Scientist: The target is a bacterial deazaflavin-dependent oxidoreductase of the nitroreductase family, or possibly one domain of it: MTSKNLPGAGSTTHDRPESTAEKEEFSSGGNRHLILLRGKVGLAIDTFVLWLTGYSLMTKQYTHANGLPYQPTLLLYTTGARSGKRRRCGLPYFRVDGQYIVRGSNGGGATDPHWCHNVRAHSDARIRIKGRTKRIEAHVAAGEERARVFKALSEMGESTEQYQAMCAPRELPLVVLREV

The starting design is a 94-residue helical minibinder: GLAEAIDILLELVDETEKDIEEDADEEKKKALKKSKRLLKKLKKKRTKENLEEFMELVLEGVEYAADGDEEVIDYAEEAIKEIRDYLIENDLDN

A model of the two together, with the target as the first chain:
């Protein structure tokens, strides 16, 4: 019964406002301001707060409601794969061997999130972590690199294996964000 | 409610100020100071004017955070409009 312990599900939906994960009732449990943290209003406020403080209010509410520790979150700025337009999403991240890692969980959905397609097409990107914007080069880990990263994330908790099972048969993208 | 949201935001701003490095960008430093001031003002007196002032700061901040993502900017503009309409209809001024 650890499916409720998947803290990254809500965060992967910042790339697409009004996603299913962001409409879940956990954000409205007993707190009248959870209504303001849903939909477009919630996304606007959370975007500002994440940019300003480095913390996502939506992630904080989700993890608190589920008895989980807060999952660190970054802003990822990508270039749209086809449109070339600037795109932004908030993502939980991990540290493996000094590199930032993000997962293309898309809430366990059947397809990769749009930001994954974006970084495959345009690997130069930026992240904002703890109020600092950094240039990065993104790549999707493959082969032995993916196996190493997957193992490292699995040692940190069960959520990576759980998301991979939910995503099947698609392979969960593990994306390395290398500071340049 | 709104009072709880203000308290949560003030806590986050206070924690961020404690961790701020001297070389943090100027936009962050300015936004932190203004956020703290406006949130305290809103906590002290919940008027339409005080909430509108804070929401204008949110819109400005979203424009920085979105960095040209027009969908996010559009959502923020719609959100501010919805909040203004809600406050007018639900008598924050009464």

What does the site look like?

Colleague: A target helix presents hydrophobic residues, including Val41, Ala44, Ile45, Phe48, Trp51 and Leu52. Nearby strands carry Tyr77, Arg86, Arg87, Arg88, Arg126, Arg128 and Arg132. All structures and outcomes here come from computation, not from experiment.

Scientist: Take the binder's serine 35 to glycine, in helix 2. The starting design has no reliable placement on the target, so its contacts are unknown. Would this be a gain or a loss for binding?

Colleague: A predicted loss, and the starting sequence remains the working design. The mutant cannot be placed reliably either, though glycine may destabilise the helix.

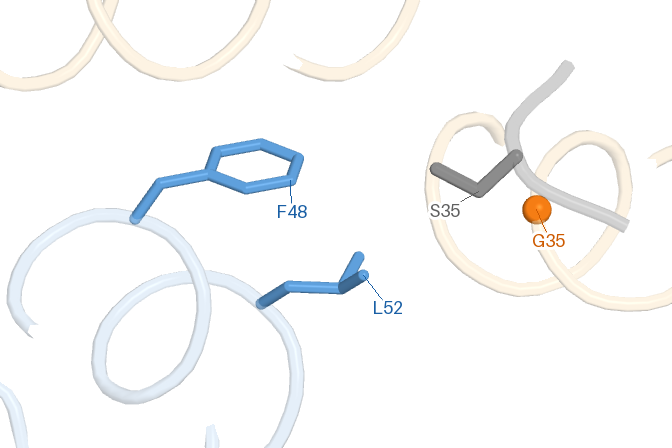
Serine 35 to glycine, with the old residue in gray, the new in orange, and target Phe48 and Leu52 in blue. Throughout, dashed lines are the polar contacts of just the one model drawn; the text goes by what most predictions agree on, which may be fewer bonds.

Scientist: What's the effect on binding, of isoleucine 83 to asparagine in helix 4?

Colleague: Negative, by prediction. There are no trustworthy contacts to explain it, but a polar residue replacing a hydrophobic one could loosen the binder's own packing.

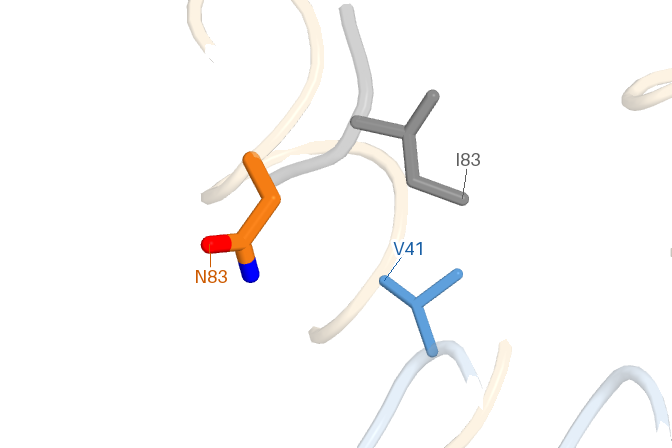
Isoleucine 83 to asparagine near target Val41, with the old binder laid onto the new pose.

Scientist: What does aspartate 23 to glutamine, in the loop after helix 1, do to the strength of the complex?

Colleague: Nothing notable is predicted, so Asp23 stays. The docking is still uncertain, which leaves the value of that charge open.

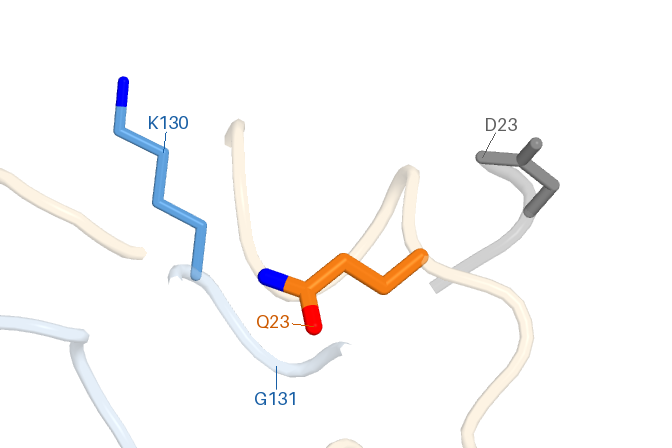
Aspartate 23 to glutamine near target Lys130 and Gly131, with the old binder laid onto the new pose.

Scientist: Could you help me understand how threonine 16 to isoleucine in helix 1, together with aspartate 69 to asparagine in the loop after helix 3, affects recognition of the target?

Colleague: Predicted recognition suffers, and neither is kept. No dependable binding mode emerges, and this mutant cannot separate the two effects.

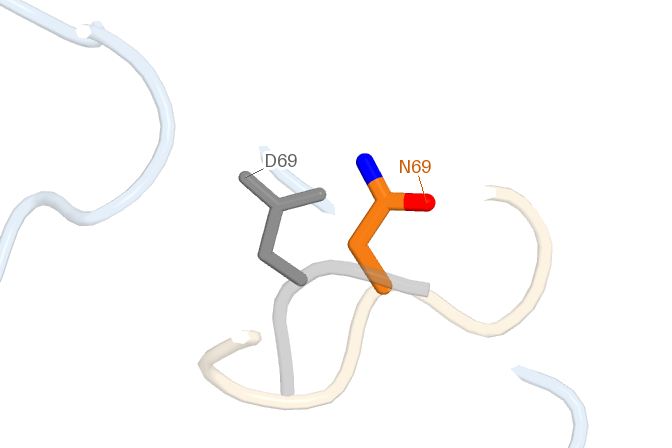
Aspartate 69 to asparagine, with the old binder laid onto the new pose and no target residue close enough to draw.

Scientist: Is the mutant with valine 62 to lysine, in helix 3, a stronger or weaker binder than the working design?

Colleague: Weaker, as modelled, so valine stays. Its placement is unresolved, and I can only suggest that this position prefers a hydrophobic side chain to a charge.

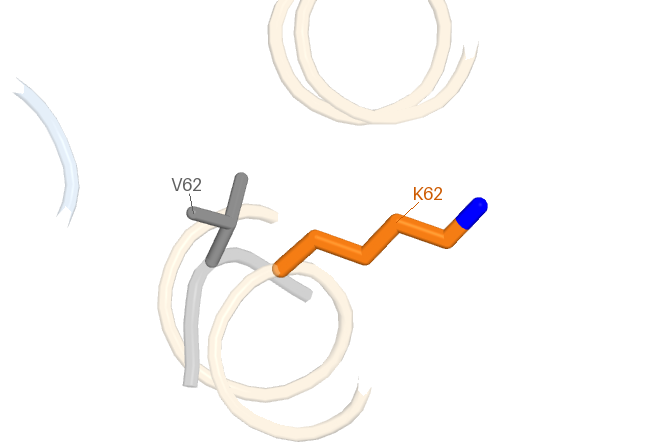
Valine 62 to lysine, with the old binder laid onto the new pose and no target residue within drawing range.

Scientist: Would leucine 12 to tyrosine, in helix 1, be a gain or a loss?

Colleague: A computed loss, so leucine stays. The larger ring may fit poorly, but the complex is too uncertain to show why.

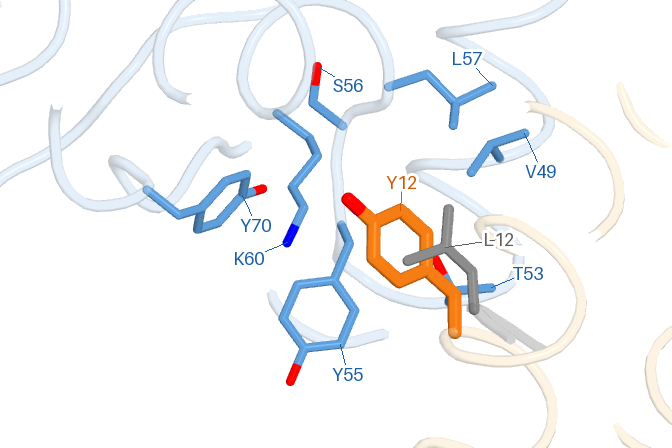
Leucine 12 to tyrosine, with target residues including Val49, Thr53, Tyr55 and Leu57.

Scientist: What's the effect of leucine 57 to arginine, in helix 3?

Colleague: Negative in the prediction, and it is dropped. Again the contacts are unreliable, although a long, charged side chain may be a poor substitute for a hydrophobic one here.

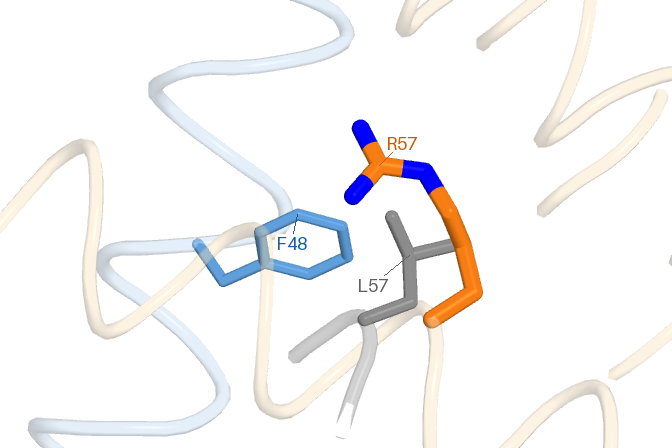
Leucine 57 to arginine beside target Phe48.

Scientist: What does lysine 28 to arginine, in helix 2, do to the strength of the complex?

Colleague: It is predicted to strengthen it greatly, and this becomes the working design. The binder now has a well-defined position. Its Arg28 hydrogen-bonds to the backbone of target Leu52 and rests against Leu52 and Gly131. Arginine's flat guanidinium group offers more hydrogen-bond donors than lysine's amine, which probably suits the backbone at the end of the target helix, despite the like charge of target Arg128 nearby.

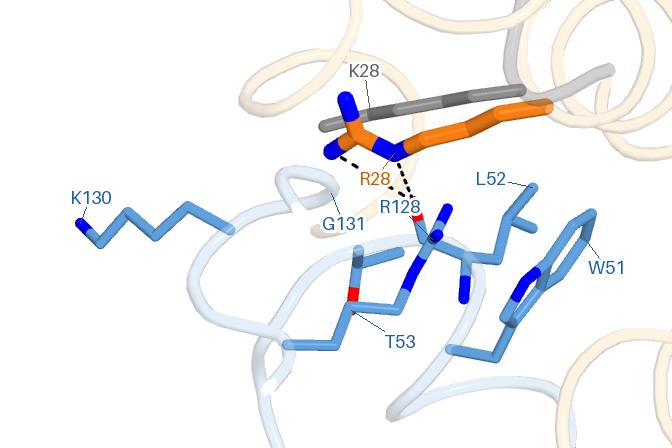
Lysine 28 to arginine, with target residues including Leu52, Thr53, Arg128 and Gly131.

Scientist: Binder Ala66, in helix 3, just grazes target Tyr77 and Arg88. How does alanine 66 to tyrosine affect recognition?

Colleague: Modelled recognition suffers badly, so alanine stays. The binder loses its defined placement. Perhaps there is no room for a ring so close to the target's strands.

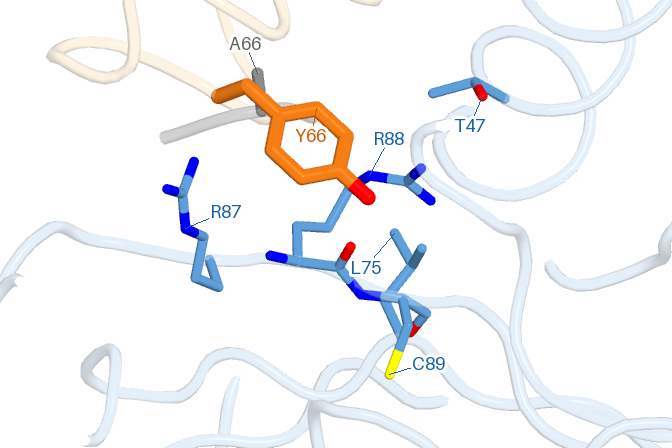
Alanine 66 to tyrosine, laid onto the earlier pose, near target Thr47, Leu75, Arg87, Arg88 and Cys89.

Scientist: Binder Leu12 now lies against target Tyr55. Does leucine 12 to glutamate give a stronger or weaker binder?

Colleague: Far weaker, by prediction, and it is discarded. The docking becomes uncertain. Since tyrosine also lost ground here, the position seems to prefer a medium-sized, nonpolar side chain.

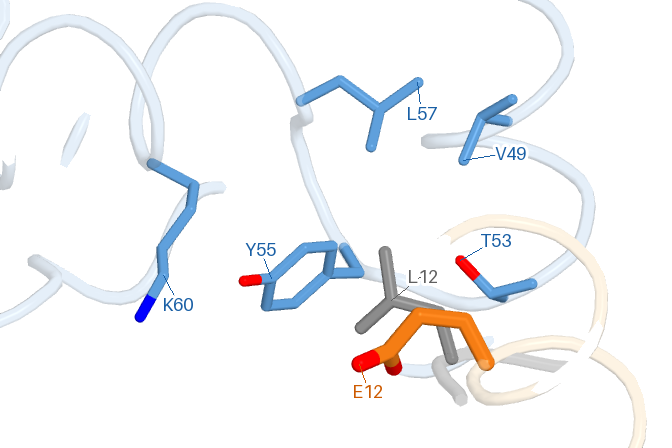
Leucine 12 to glutamate near target Val49, Thr53, Tyr55, Leu57 and Lys60.

Scientist: Binder Asp67, in the loop after helix 3, touches target Tyr77 and forms salt bridges with Arg86 and Arg126. Would aspartate 67 to glutamate be a gain or a loss?

Colleague: A predicted loss, so aspartate stays. Glutamate keeps Tyr77 and Arg126 but gives up the bridge to Arg86. The charge is unchanged, so the extra methylene probably moves the carboxylate from where it can reach both arginines.

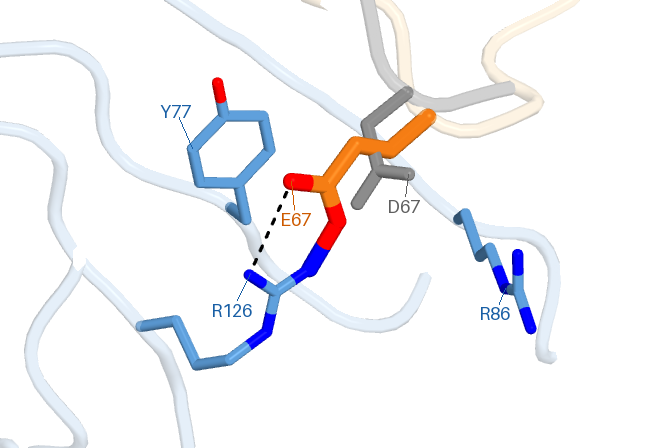
Aspartate 67 to glutamate with target Tyr77, Arg86 and Arg126.

Scientist: In that same loop, Asp69 lies against target Arg86 and Arg87 and hydrogen-bonds to the backbone of Arg88. What's the effect of aspartate 69 to asparagine alone?

Colleague: Negative, and strongly so in the prediction, so it is not kept. The binder can no longer be placed with confidence. Asparagine is nearly the same size, which suggests that the negative charge matters beside this run of arginines.

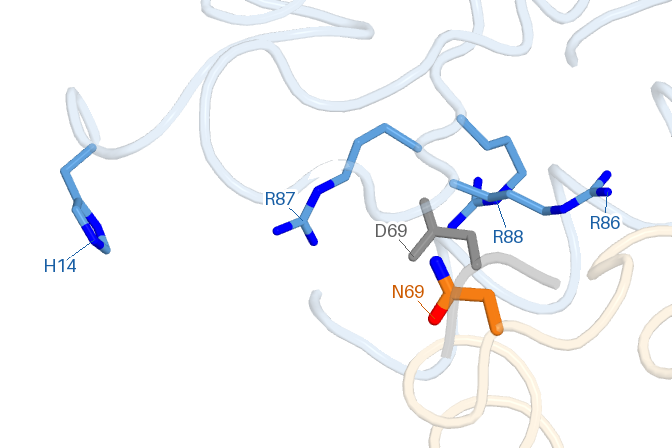
Aspartate 69 to asparagine with target His14, Arg86, Arg87 and Arg88.

Scientist: In binder helix 3, Leu57 contacts target Phe48, and Tyr64 contacts target Trp51. What do leucine 57 to phenylalanine and tyrosine 64 to lysine together do to the strength of the complex?

Colleague: They strengthen it, as computed, and both enter the working design. Each keeps its partner, but the binder shifts. Its Thr16 and Arg28 gain hydrogen bonds to the backbone of target Thr53, and its Ala65 meets target Thr47. Meanwhile binder Ala31 leaves Trp51, and binder Phe54 and Val58 leave Phe48. Ring-to-ring packing at 57, or lysine lying along the tryptophan, might favor the new seating, but neither replacement can be credited alone.

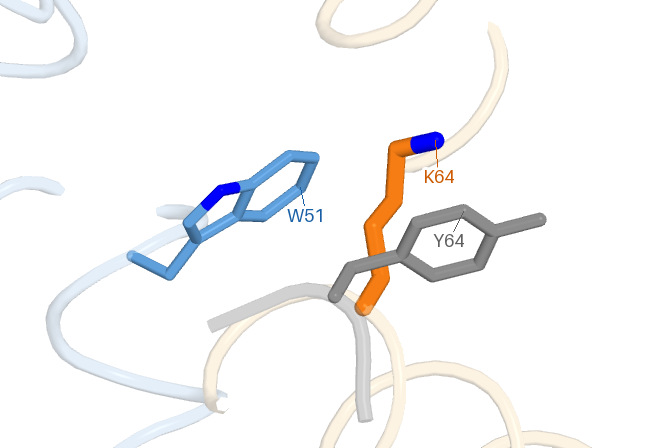
Tyrosine 64 to lysine beside target Trp51.

Scientist: Binder Val62 sits against target Ala44 and Phe48. I wonder how valine 62 to isoleucine affects recognition.

Colleague: Predicted recognition improves, and the replacement is carried forward. Ile62 touches target Ala44 and Ile45 rather than Phe48, and binder Tyr75 gains contact with target Val41. The added carbon probably fills this hydrophobic patch better, consistent with the earlier loss with lysine.

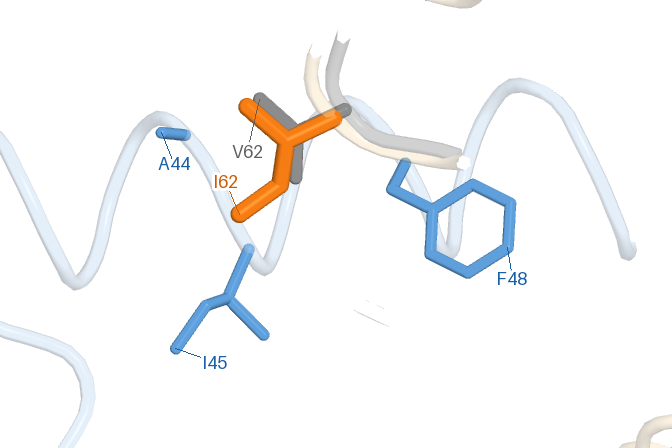
Valine 62 to isoleucine with target Ala44, Ile45 and Phe48.

Scientist: Binder Ala65, in helix 3, nestles against target Thr47 and Trp51, and its backbone hydrogen-bonds to Tyr77. Is the alanine 65 to glutamine mutant stronger or weaker than the working design?

Colleague: It is expected to be much weaker, so alanine stays. Glutamine touches and hydrogen-bonds to Trp51 but loses Thr47, and the backbone bond moves to target Arg88. Binder Lys64 loses Trp51, and binder Asp67 loses Tyr77 and Arg126. Helix 1 gains contacts with target Leu34, Val49 and Leu57, apparently without compensating. The longer side chain likely pushes its neighbours out of place.

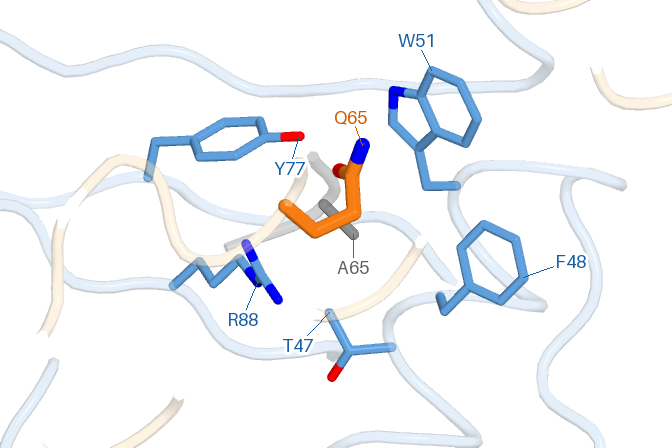
Alanine 65 to glutamine with target Thr47, Phe48, Trp51, Tyr77 and Arg88.

Scientist: Binder Glu27, in helix 2, leans on target Trp51. Would glutamate 27 to arginine be a gain or a loss?

Colleague: A large predicted loss, so glutamate stays. Arginine still touches Trp51, while binder Leu12 trades target Thr53 for Lys60. Those small changes hardly explain the result. Reversing the charge near an arginine-rich surface may be responsible.

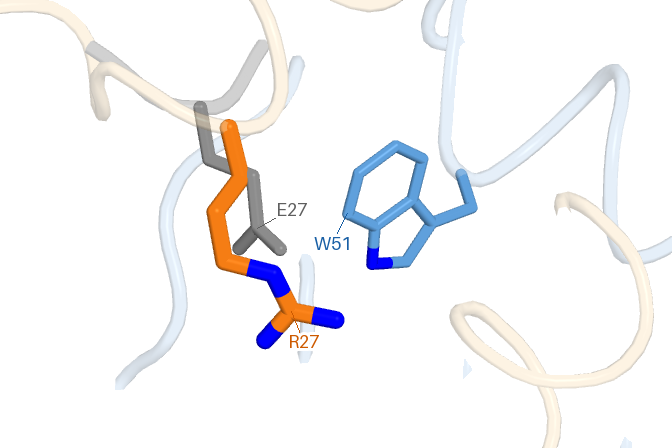
Glutamate 27 to arginine beside target Trp51.

Scientist: Which design comes out best overall?

Colleague: The one combining lysine 28 to arginine, leucine 57 to phenylalanine, tyrosine 64 to lysine and valine 62 to isoleucine. It has a confidently modelled interface and is predicted to bind far better than the start: GLAEAIDILLELVDETEKDIEEDADEERKKALKKSKRLLKKLKKKRTKENLEEFMEFVLEGIEKAADGDEEVIDYAEEAIKEIRDYLIENDLDN

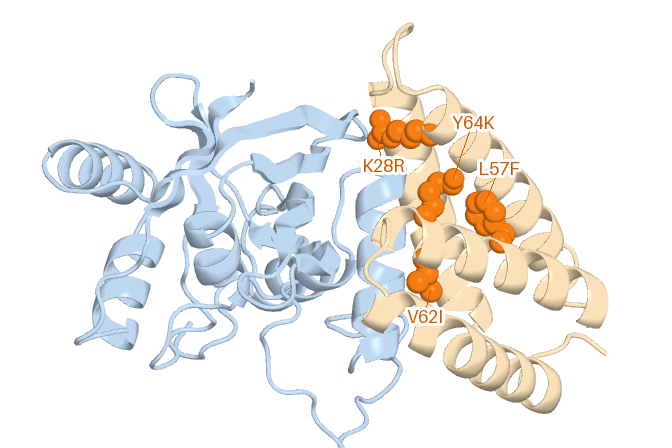
The whole final complex, with the target in pale blue, the binder in pale orange, and side chains that differ from the start as orange spheres.

Scientist: So what does this target want from a binder?

Colleague: The predictions favor arginine at binder position 28, which in the final model hydrogen-bonds to the backbones of target Leu52, Thr53 and Lys130. They favor hydrophobic cover along the target helix, with binder Leu12 on Thr53 and Tyr55, and binder Ile62 on Ala44 and Ile45. Binder Phe57 on Phe48 and Lys64 on Trp51 are supported only as a pair.

They also favor short acidic side chains facing the target's arginines, with binder Asp67 bridging to Arg86 and Arg126, and binder Asp69 to Arg87. Binder Asp23 and Asp25 pair with target Arg132 and Arg128, though their importance is not established.

On the binder, the predictions argue for keeping alanine at 65 and 66, and for avoiding charge at 12, 57 and 62, tyrosine at 12, a longer acid at 67, a neutral amide at 69 and arginine at 27.